# Designing a nanobody against a bacterial ester cyclase

The target is an ester cyclase from the Terrabacteria group, and the chain used here may be just one domain of the protein. The binding site combines helical stretches, including one near the C-terminus, with the surrounding loops and a little strand surface. The binder is a 113-residue nanobody (VHH).

Target sequence: MIASADVSVVRQMIERAFNAGDLSAVDELLSPEAVDHQEQPGVNFPAHLKGVISMLRAAFPDLHFEIQHLMADGEIVAMNSVMTGTHLGPMRDLPATGRPVQVRHMHFVRVVEGRGTELWHLWDTPGLMRQLTAPAPV

Starting nanobody: DVQLVESGGGLVQPGGSLRLSCAASESFIADAVMAWYRQGPGEQRELVAVISDDGSTLYADSVKGRFTISRDNAKNMVYLLMSNLRPEDTAVYYCNRFFGEPWGQGTQVTVSS

Backbone model:
């Protein structure tokens, strides 16, 4: 139960999968049976996460997550990060807007034996939508 | 652990109206960006309308002025009021969080030609 080793799982997910696009990190860092509590039951979370990362990187080719806080209490790793990028590709049929975005993320991850097993998360999707759809400055 | 169920589809004549409903199993949608999508025969799924937590909306150009998305957070409901329907609006309509998966069964809207 070394807190620094558990924290490293989450840090590596951000740095390798999200920031660098190495989707093999998802399979390395998550249990195959890992679950995302913010998705409907039965979702294959590792496959879903790879899909989300791919969509974000396509929409924001300069995607970057900057970790703000990262800590552990028991098996739970908590992370606050800020996602930045420029909306240069389509996102769920929303055409590219060219706008820069800055989006706060909160993640809680249970880490067991060096792998993430459960995720609870929220990210500021209303704020993202407002940034993408706001009227142009005058 | 949220389930979203679409309903309210049906057969309607051109120029008619329908109101689609999206029921959530839990109250979490109050903080979410919710959306309606549709998939016509042989087509890819496309975004129709978006509603944010504060009620602001975005519409696809093809439905702007004819469709209205709304939400009732107390009832865990999202609605799509469709007016002045056209044959090209024929599709299966899906409700989800903007980034959510998986997709449900949807509700069929058929506008007779």

Residues are numbered sequentially along each chain, not by an antibody scheme. All structures and effects on binding described here come from computation, and none has been measured.

In the starting model, the binder's CDR3 lies between the target's loop around Glu39 and a hydrophobic cluster that includes Met55, Met91 and Trp123. CDR1 and CDR2 meet the target helix that carries Pro126, Met129 and Arg130. Each step makes one or more edits to the binder and is compared with the best design so far.

## CDR3 and the neighbouring loops

Step 1 is F28Y+F98L. The binder's Phe28, in CDR1, has no lasting contact with the target, while Phe98, in CDR3, rests against the target's Arg92 and Met129. Predicted affinity falls, and the model cannot place the variant reliably. A smaller leucine may cover less of that surface, but the added hydroxyl at position 28 could also be responsible.

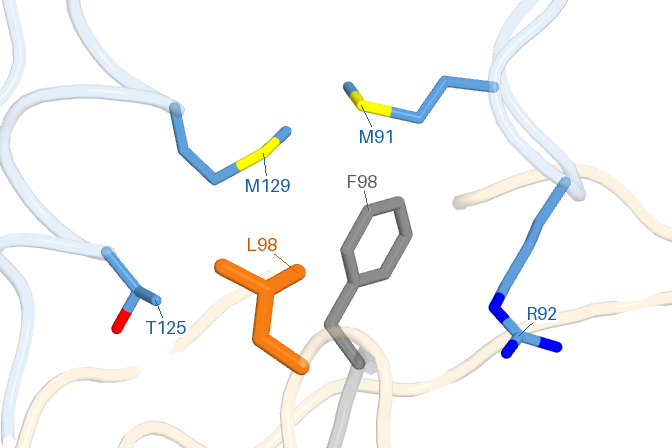
F98L beside the target's Met91, Arg92, Thr125 and Met129, with the old side chain in gray, the new one in orange and target residues in blue. Dashes in these pictures mark polar contacts in a single prediction; the text follows the consensus of the predictions, so the two can differ.

Step 2, D54Y+F99W, introduces two large aromatics. Asp54, in CDR2, only grazes the target's Arg130. Phe99, in CDR3, nestles among the target's Met55, Met91, Trp123, Thr125 and Leu128, and its backbone hydrogen-bonds to Arg92. The pair lowers predicted affinity and leaves the binding geometry uncertain. Tryptophan may be too bulky for the cluster, though this step cannot separate that from the loss of an acid near Arg130.

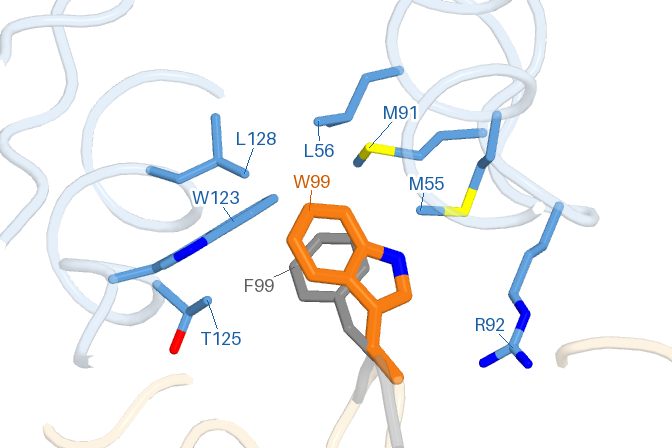
F99W among the target's Met55, Met91, Trp123 and Leu128.

Step 3 replaces two acids with D53L+E101R. Asp53, in CDR2, touches the target's Pro126 and forms a salt bridge with Arg130. Glu101, in CDR3, forms a salt bridge with the target's Arg92, lies against and hydrogen-bonds to His48, and bonds to Glu39 through its own backbone. Predicted affinity falls, with no dependable model of the complex. Both edits remove a partner for a target arginine, and Arg101 would bring a like charge toward Arg92, so poorer charge matching is a plausible cause.

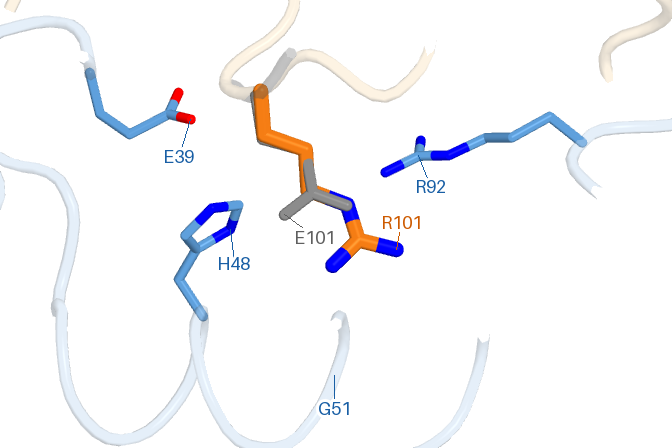
E101R near the target's Glu39, His48 and Arg92.

Step 4 is A30S, at a CDR1 position that makes no consistent contact with the target. Predicted affinity is essentially unchanged. Serine finds no partner either, so its hydroxyl appears to add nothing, and Ala30 stays.

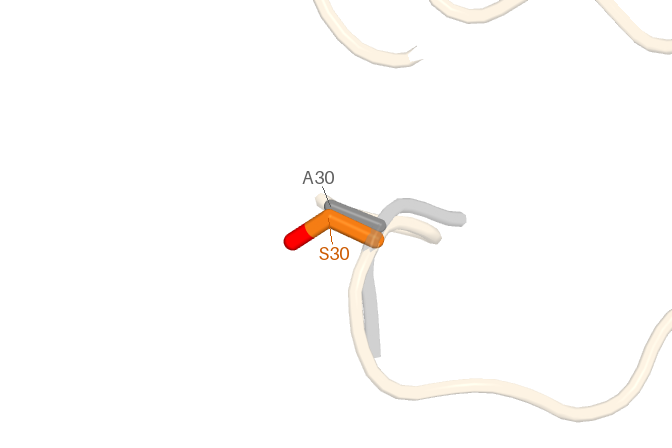
A30S, with no target residue near enough to be drawn.

Step 5 makes F99W alone, enlarging the ring that sits among the target's Met55, Met91 and Trp123. Again predicted affinity falls, and no convincing binding mode emerges. The tryptophan is therefore enough to cause a loss without D54Y. It preserves aromatic character, so the likely problem is the size or shape of the indole, or its polar NH.

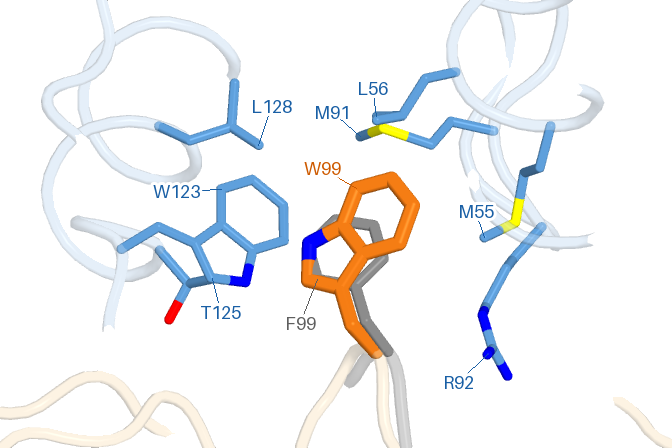
F99W on its own, surrounded by the target's Met55, Leu56, Met91, Trp123 and Thr125.

Step 6 combines V50I+L58G+F99Y+E101D. In CDR2, Val50 brushes the target's Met129, and Leu58 lightly touches Leu94 and Thr133. In CDR3, Phe99 occupies the hydrophobic cluster and Glu101 reaches the target's His48 and Arg92. The result is a fall in predicted affinity, and the variant's placement is unresolved. Tyrosine would put a hydroxyl in greasy surroundings, aspartate has a shorter reach, and glycine removes a side chain altogether. No single edit can be blamed, and the starting nanobody remains the best design so far.

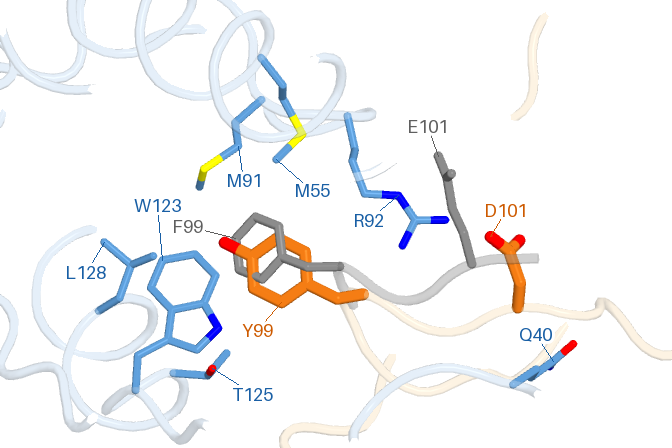
F99Y+E101D near the target's Gln40, Met55, Met91, Arg92 and Trp123.

## CDR2, CDR3 and the target's C-terminal helix

Step 7 is V50P+D54E+S56R+F98L. The binder's Val50 and Asp54 make only glancing contact with the target's Met129 and Arg130, respectively. Ser56, also in CDR2, has no regular partner, and Phe98 lies against the target's Arg92 and Met129. Predicted affinity rises sharply, and all four edits are carried forward.

The binder shifts on the target. Pro50 now sits against the target's Leu94 and Met129, and the longer Glu54 lies along Arg130 and forms a salt bridge with it. Arg56 rests on Arg130 and Thr133, hydrogen-bonding to the latter, while Leu98 has no persistent contact. The binder's Leu47 and Ser52 also pick up contacts with Leu94 and Met129, respectively.

There are costs. The binder's Asp53 lets go of Pro126 and Arg130, its Arg97 loses a hydrogen bond to the backbone of the target's Gln38, and its Glu46 comes close to the like-charged Asp93. A broader fit of CDR2 against the helix probably outweighs these, although no edit can take sole credit. F98L also appeared in step 1, so its presence alone does not decide the outcome.

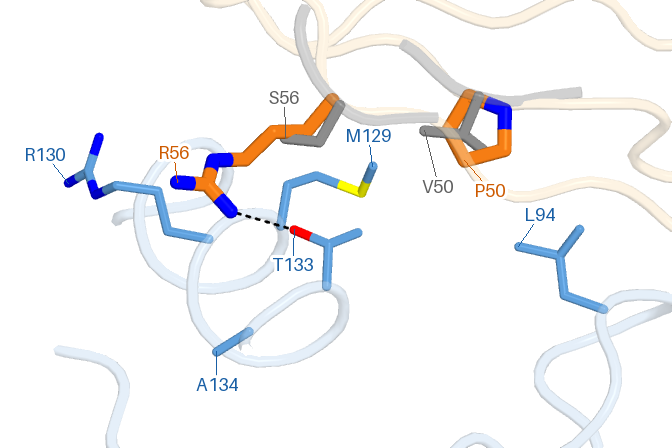
S56R and V50P facing the target's Leu94, Met129, Arg130 and Thr133.

Step 8 tries E101L. In the best design so far, Glu101 lies against and hydrogen-bonds to the target's His48, and its backbone bonds to Glu39 and Gln40. Predicted affinity holds about level. Leu101 gives up those interactions and simply leans on Glu39. Either the new packing compensates, or the polar contacts contribute little overall, as can happen when water competes for them. Glu101 is retained.

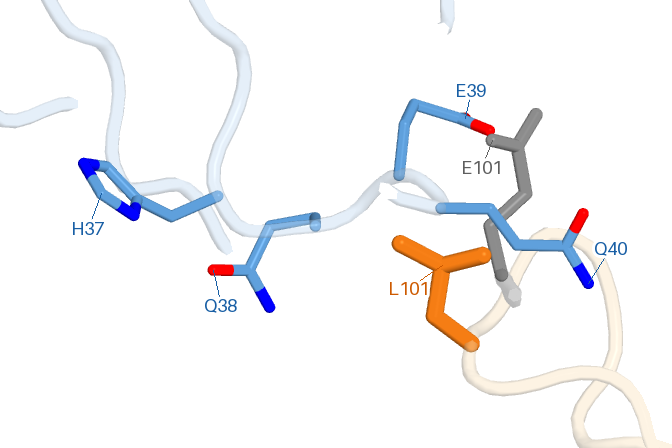
E101L beside the target's loop from His37 to Gln40.

Step 9 is L58Y+F99I. Leu58 by now contacts the target's Leu94, Thr97, Met129, Leu132 and Thr133, while Phe99 sits against Met55, Met91 and Trp123. A steep fall in predicted affinity follows, and the model no longer settles on a trustworthy complex. Tyrosine could crowd the space that leucine fills, and branched isoleucine could fit poorly where a flat ring lay. Either or both may explain the loss.

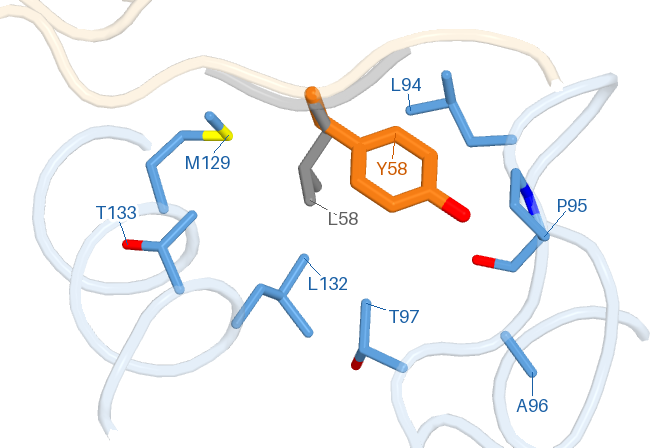
L58Y next to the target's Leu94, Thr97, Met129, Leu132 and Thr133.

## CDR1 and the target's Glu39 loop

Step 10, D31N+A32E, moves a negative charge one position along CDR1. Asp31 just skims the target's Pro126, and Ala32 has no stable contact. Predicted affinity rises, and both edits are kept.

The new side chains engage the target no more than the old ones did. In CDR3, however, Arg97 regains its hydrogen bond to the backbone of the target's Gln38, packs against that residue and forms a salt bridge with Glu39, while Pro102 comes away from Gln40. The edits may act indirectly by changing how the loops sit, but their own contacts do not explain the gain.

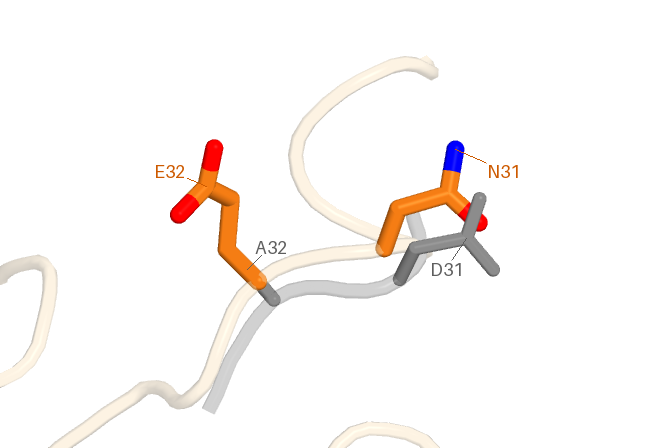
D31N+A32E, with no target residue within drawing range.

Step 11 adds a small side chain to CDR3 with G100S, where glycine makes only faint contact with the target's Glu39. Predicted affinity rises again, and this variant becomes the best design so far. Ser100 hydrogen-bonds to Glu39, while the binder's Arg97 loses its salt bridge to the same residue. A compact donor seems to suit this acid, and replacing glycine may also make the loop less flexible.

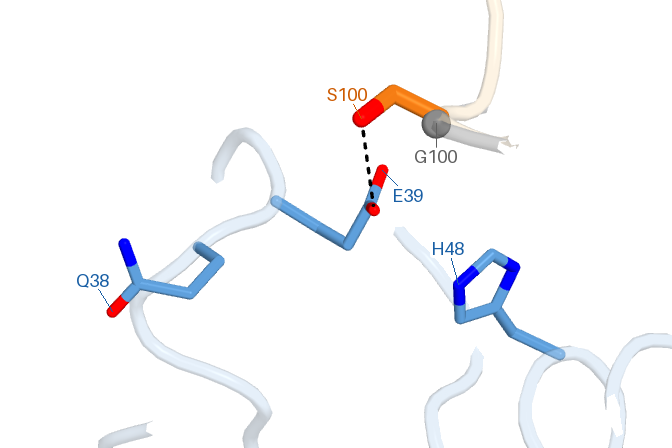
G100S near the target's Gln38, Glu39 and His48.

Step 12 is N31K, where the asparagine only brushes the target's Pro126. There is no appreciable change in predicted affinity. Lysine stays just as peripheral, which suggests its charge finds nothing to pair with, and Asn31 is kept.

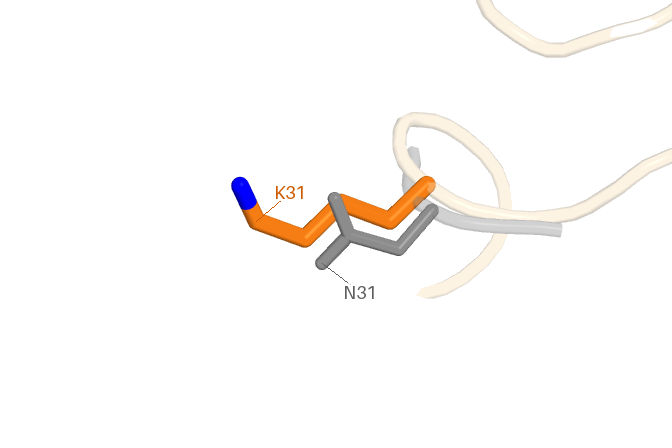
N31K, with no target residue close enough to show.

Step 13 makes V33N. This CDR1 valine sits against the target's Thr125, Pro126 and Met129. Predicted affinity falls heavily, and the binder's position becomes uncertain. Asparagine is similar in size but polar, so it would probably shed water without finding good hydrogen-bond partners on this largely nonpolar stretch of helix.

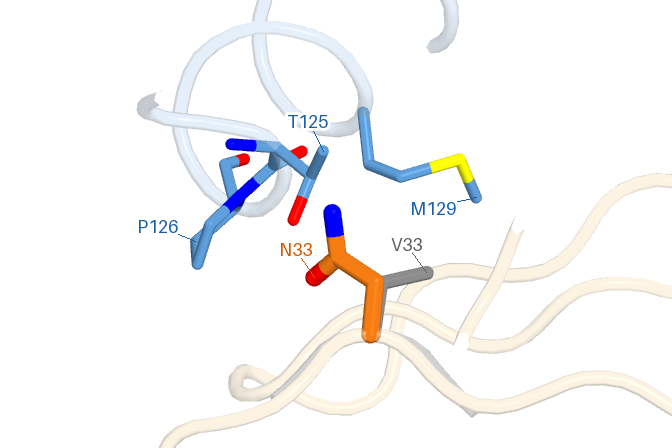
V33N against the target's Thr125, Pro126 and Met129.

## The hydrophobic cluster and its flanks

Step 14 pairs N31G+F99M. Asn31 is in marginal contact with the target's Pro126, and Phe99 lies against Met55, Met91 and Trp123. The fall in predicted affinity is large.

Gly31 remains marginal. Met99 reaches the target's Met55, Leu56 and Trp123 and makes a backbone hydrogen bond to His48, but no longer packs against Met91. The binder's Leu47 also loses its backbone bond to the target's Asp93. A flexible chain may be a poor substitute for the rigid ring, though glycine could also loosen CDR1.

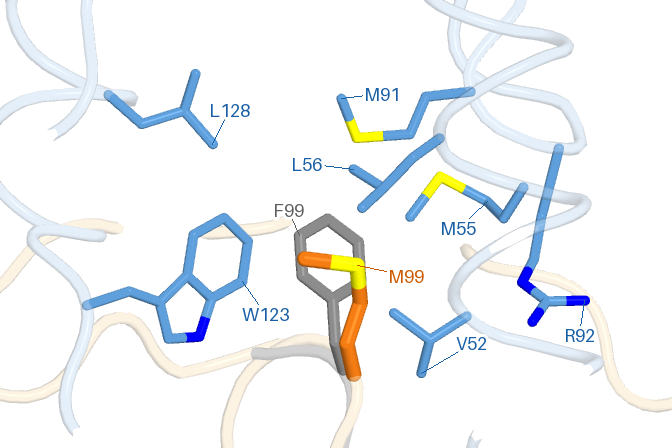
F99M among the target's Met55, Leu56, Met91 and Trp123.

Step 15 is Y59T+R97Y+F99G+E101D. Tyr59, in CDR2, grazes the target's Leu94 and Pro95, and Arg97 bonds to the backbone of Gln38. Phe99 occupies the cluster, while Glu101 contacts the target's Glu39, Val43 and His48. Predicted affinity falls a long way, and no reliable arrangement is found. Removing the ring at position 99 is a likely contributor, given step 5, but the other edits cannot be cleared.

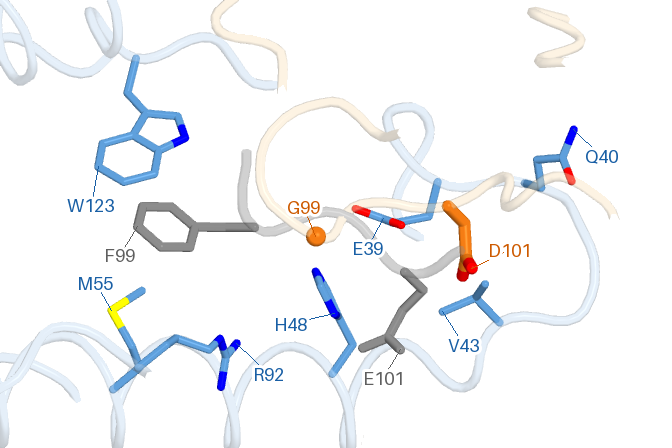
E101D and F99G near the target's Glu39, Val43, His48, Met55 and Trp123.

Step 16 is N31D+P50V+R56K+S100G. Asn31 skims the target's Pro126, Pro50 meets Leu94 and Met129, and Ser100 bonds to Glu39. Arg56 hydrogen-bonds to the target's Thr133 and lies against Arg130 despite their like charges. Predicted affinity falls markedly, leaving the binding mode in doubt. Three edits restore starting residues, including the glycine whose replacement helped in step 11. Lysine also lacks arginine's flat, multi-donor end group. The loss may be cumulative, but its shares are unknown.

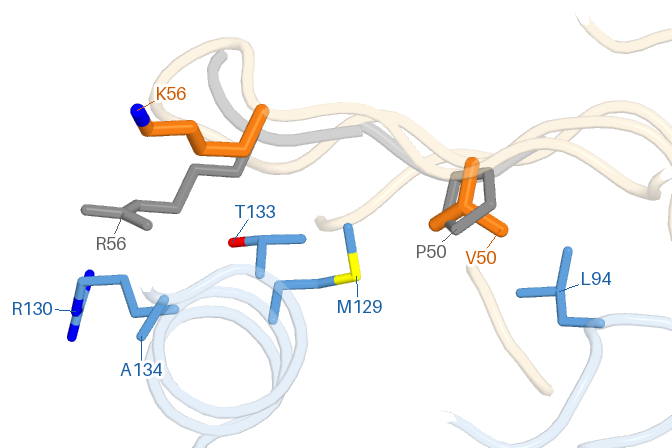
R56K and P50V facing the target's Leu94, Met129, Arg130 and Thr133.

## What this target wants from a binder

The best design overall comes from step 11 and carries D31N+A32E+V50P+D54E+S56R+F98L+G100S. Its predicted affinity is far above that of the starting nanobody, and its interface is modelled with confidence.

Final nanobody: DVQLVESGGGLVQPGGSLRLSCAASESFIANEVMAWYRQGPGEQRELVAPISDEGRTLYADSVKGRFTISRDNAKNMVYLLMSNLRPEDTAVYYCNRLFSEPWGQGTQVTVSS

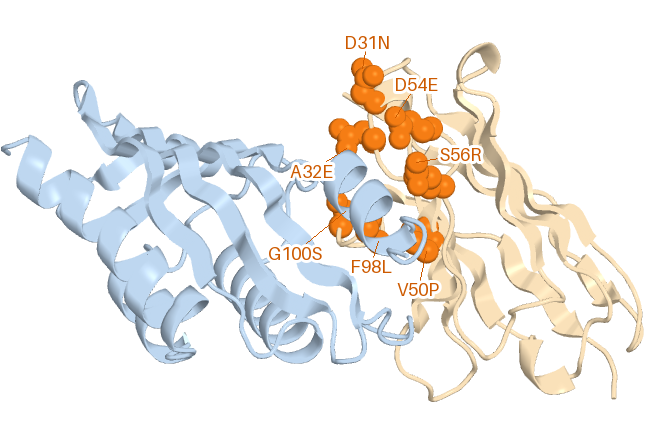
The whole final complex, with the target in pale blue, the binder in pale orange and side chains that differ from the start as orange spheres.

The predictions favor phenylalanine at binder position 99, against the target's Met55, Met91 and Trp123, and a small hydrophobic valine at 33, against Thr125, Pro126 and Met129. Every variant that replaces either has lower predicted affinity, although only F99W and V33N are tested alone.

Along the target's C-terminal helix, the models favor nonpolar Pro50 and Leu58 over Met129 and the nearby Leu94, a long acid at 54 for Arg130, and arginine at 56 for Thr133. This evidence comes from combined edits, so these residues are best kept as a set, together with Leu98. The framework's Leu47 adds contacts with the target's Arg92, Asp93 and Leu94.

At the target's Glu39 loop, the predictions favor a small hydrogen-bond donor, Ser100, alongside Arg97's bond to the Gln38 backbone. Asn31 and Glu32 help as a pair, for unclear reasons. Serine at 30, lysine at 31 and leucine at 101 are each tolerated without a predicted gain.

The changes to avoid, on these predictions, are a polar residue at 33, any of the tested substitutes for Phe99, and a return to glycine at 100. Replacing Leu58 or dismantling the rest of the CDR2 set also looks risky.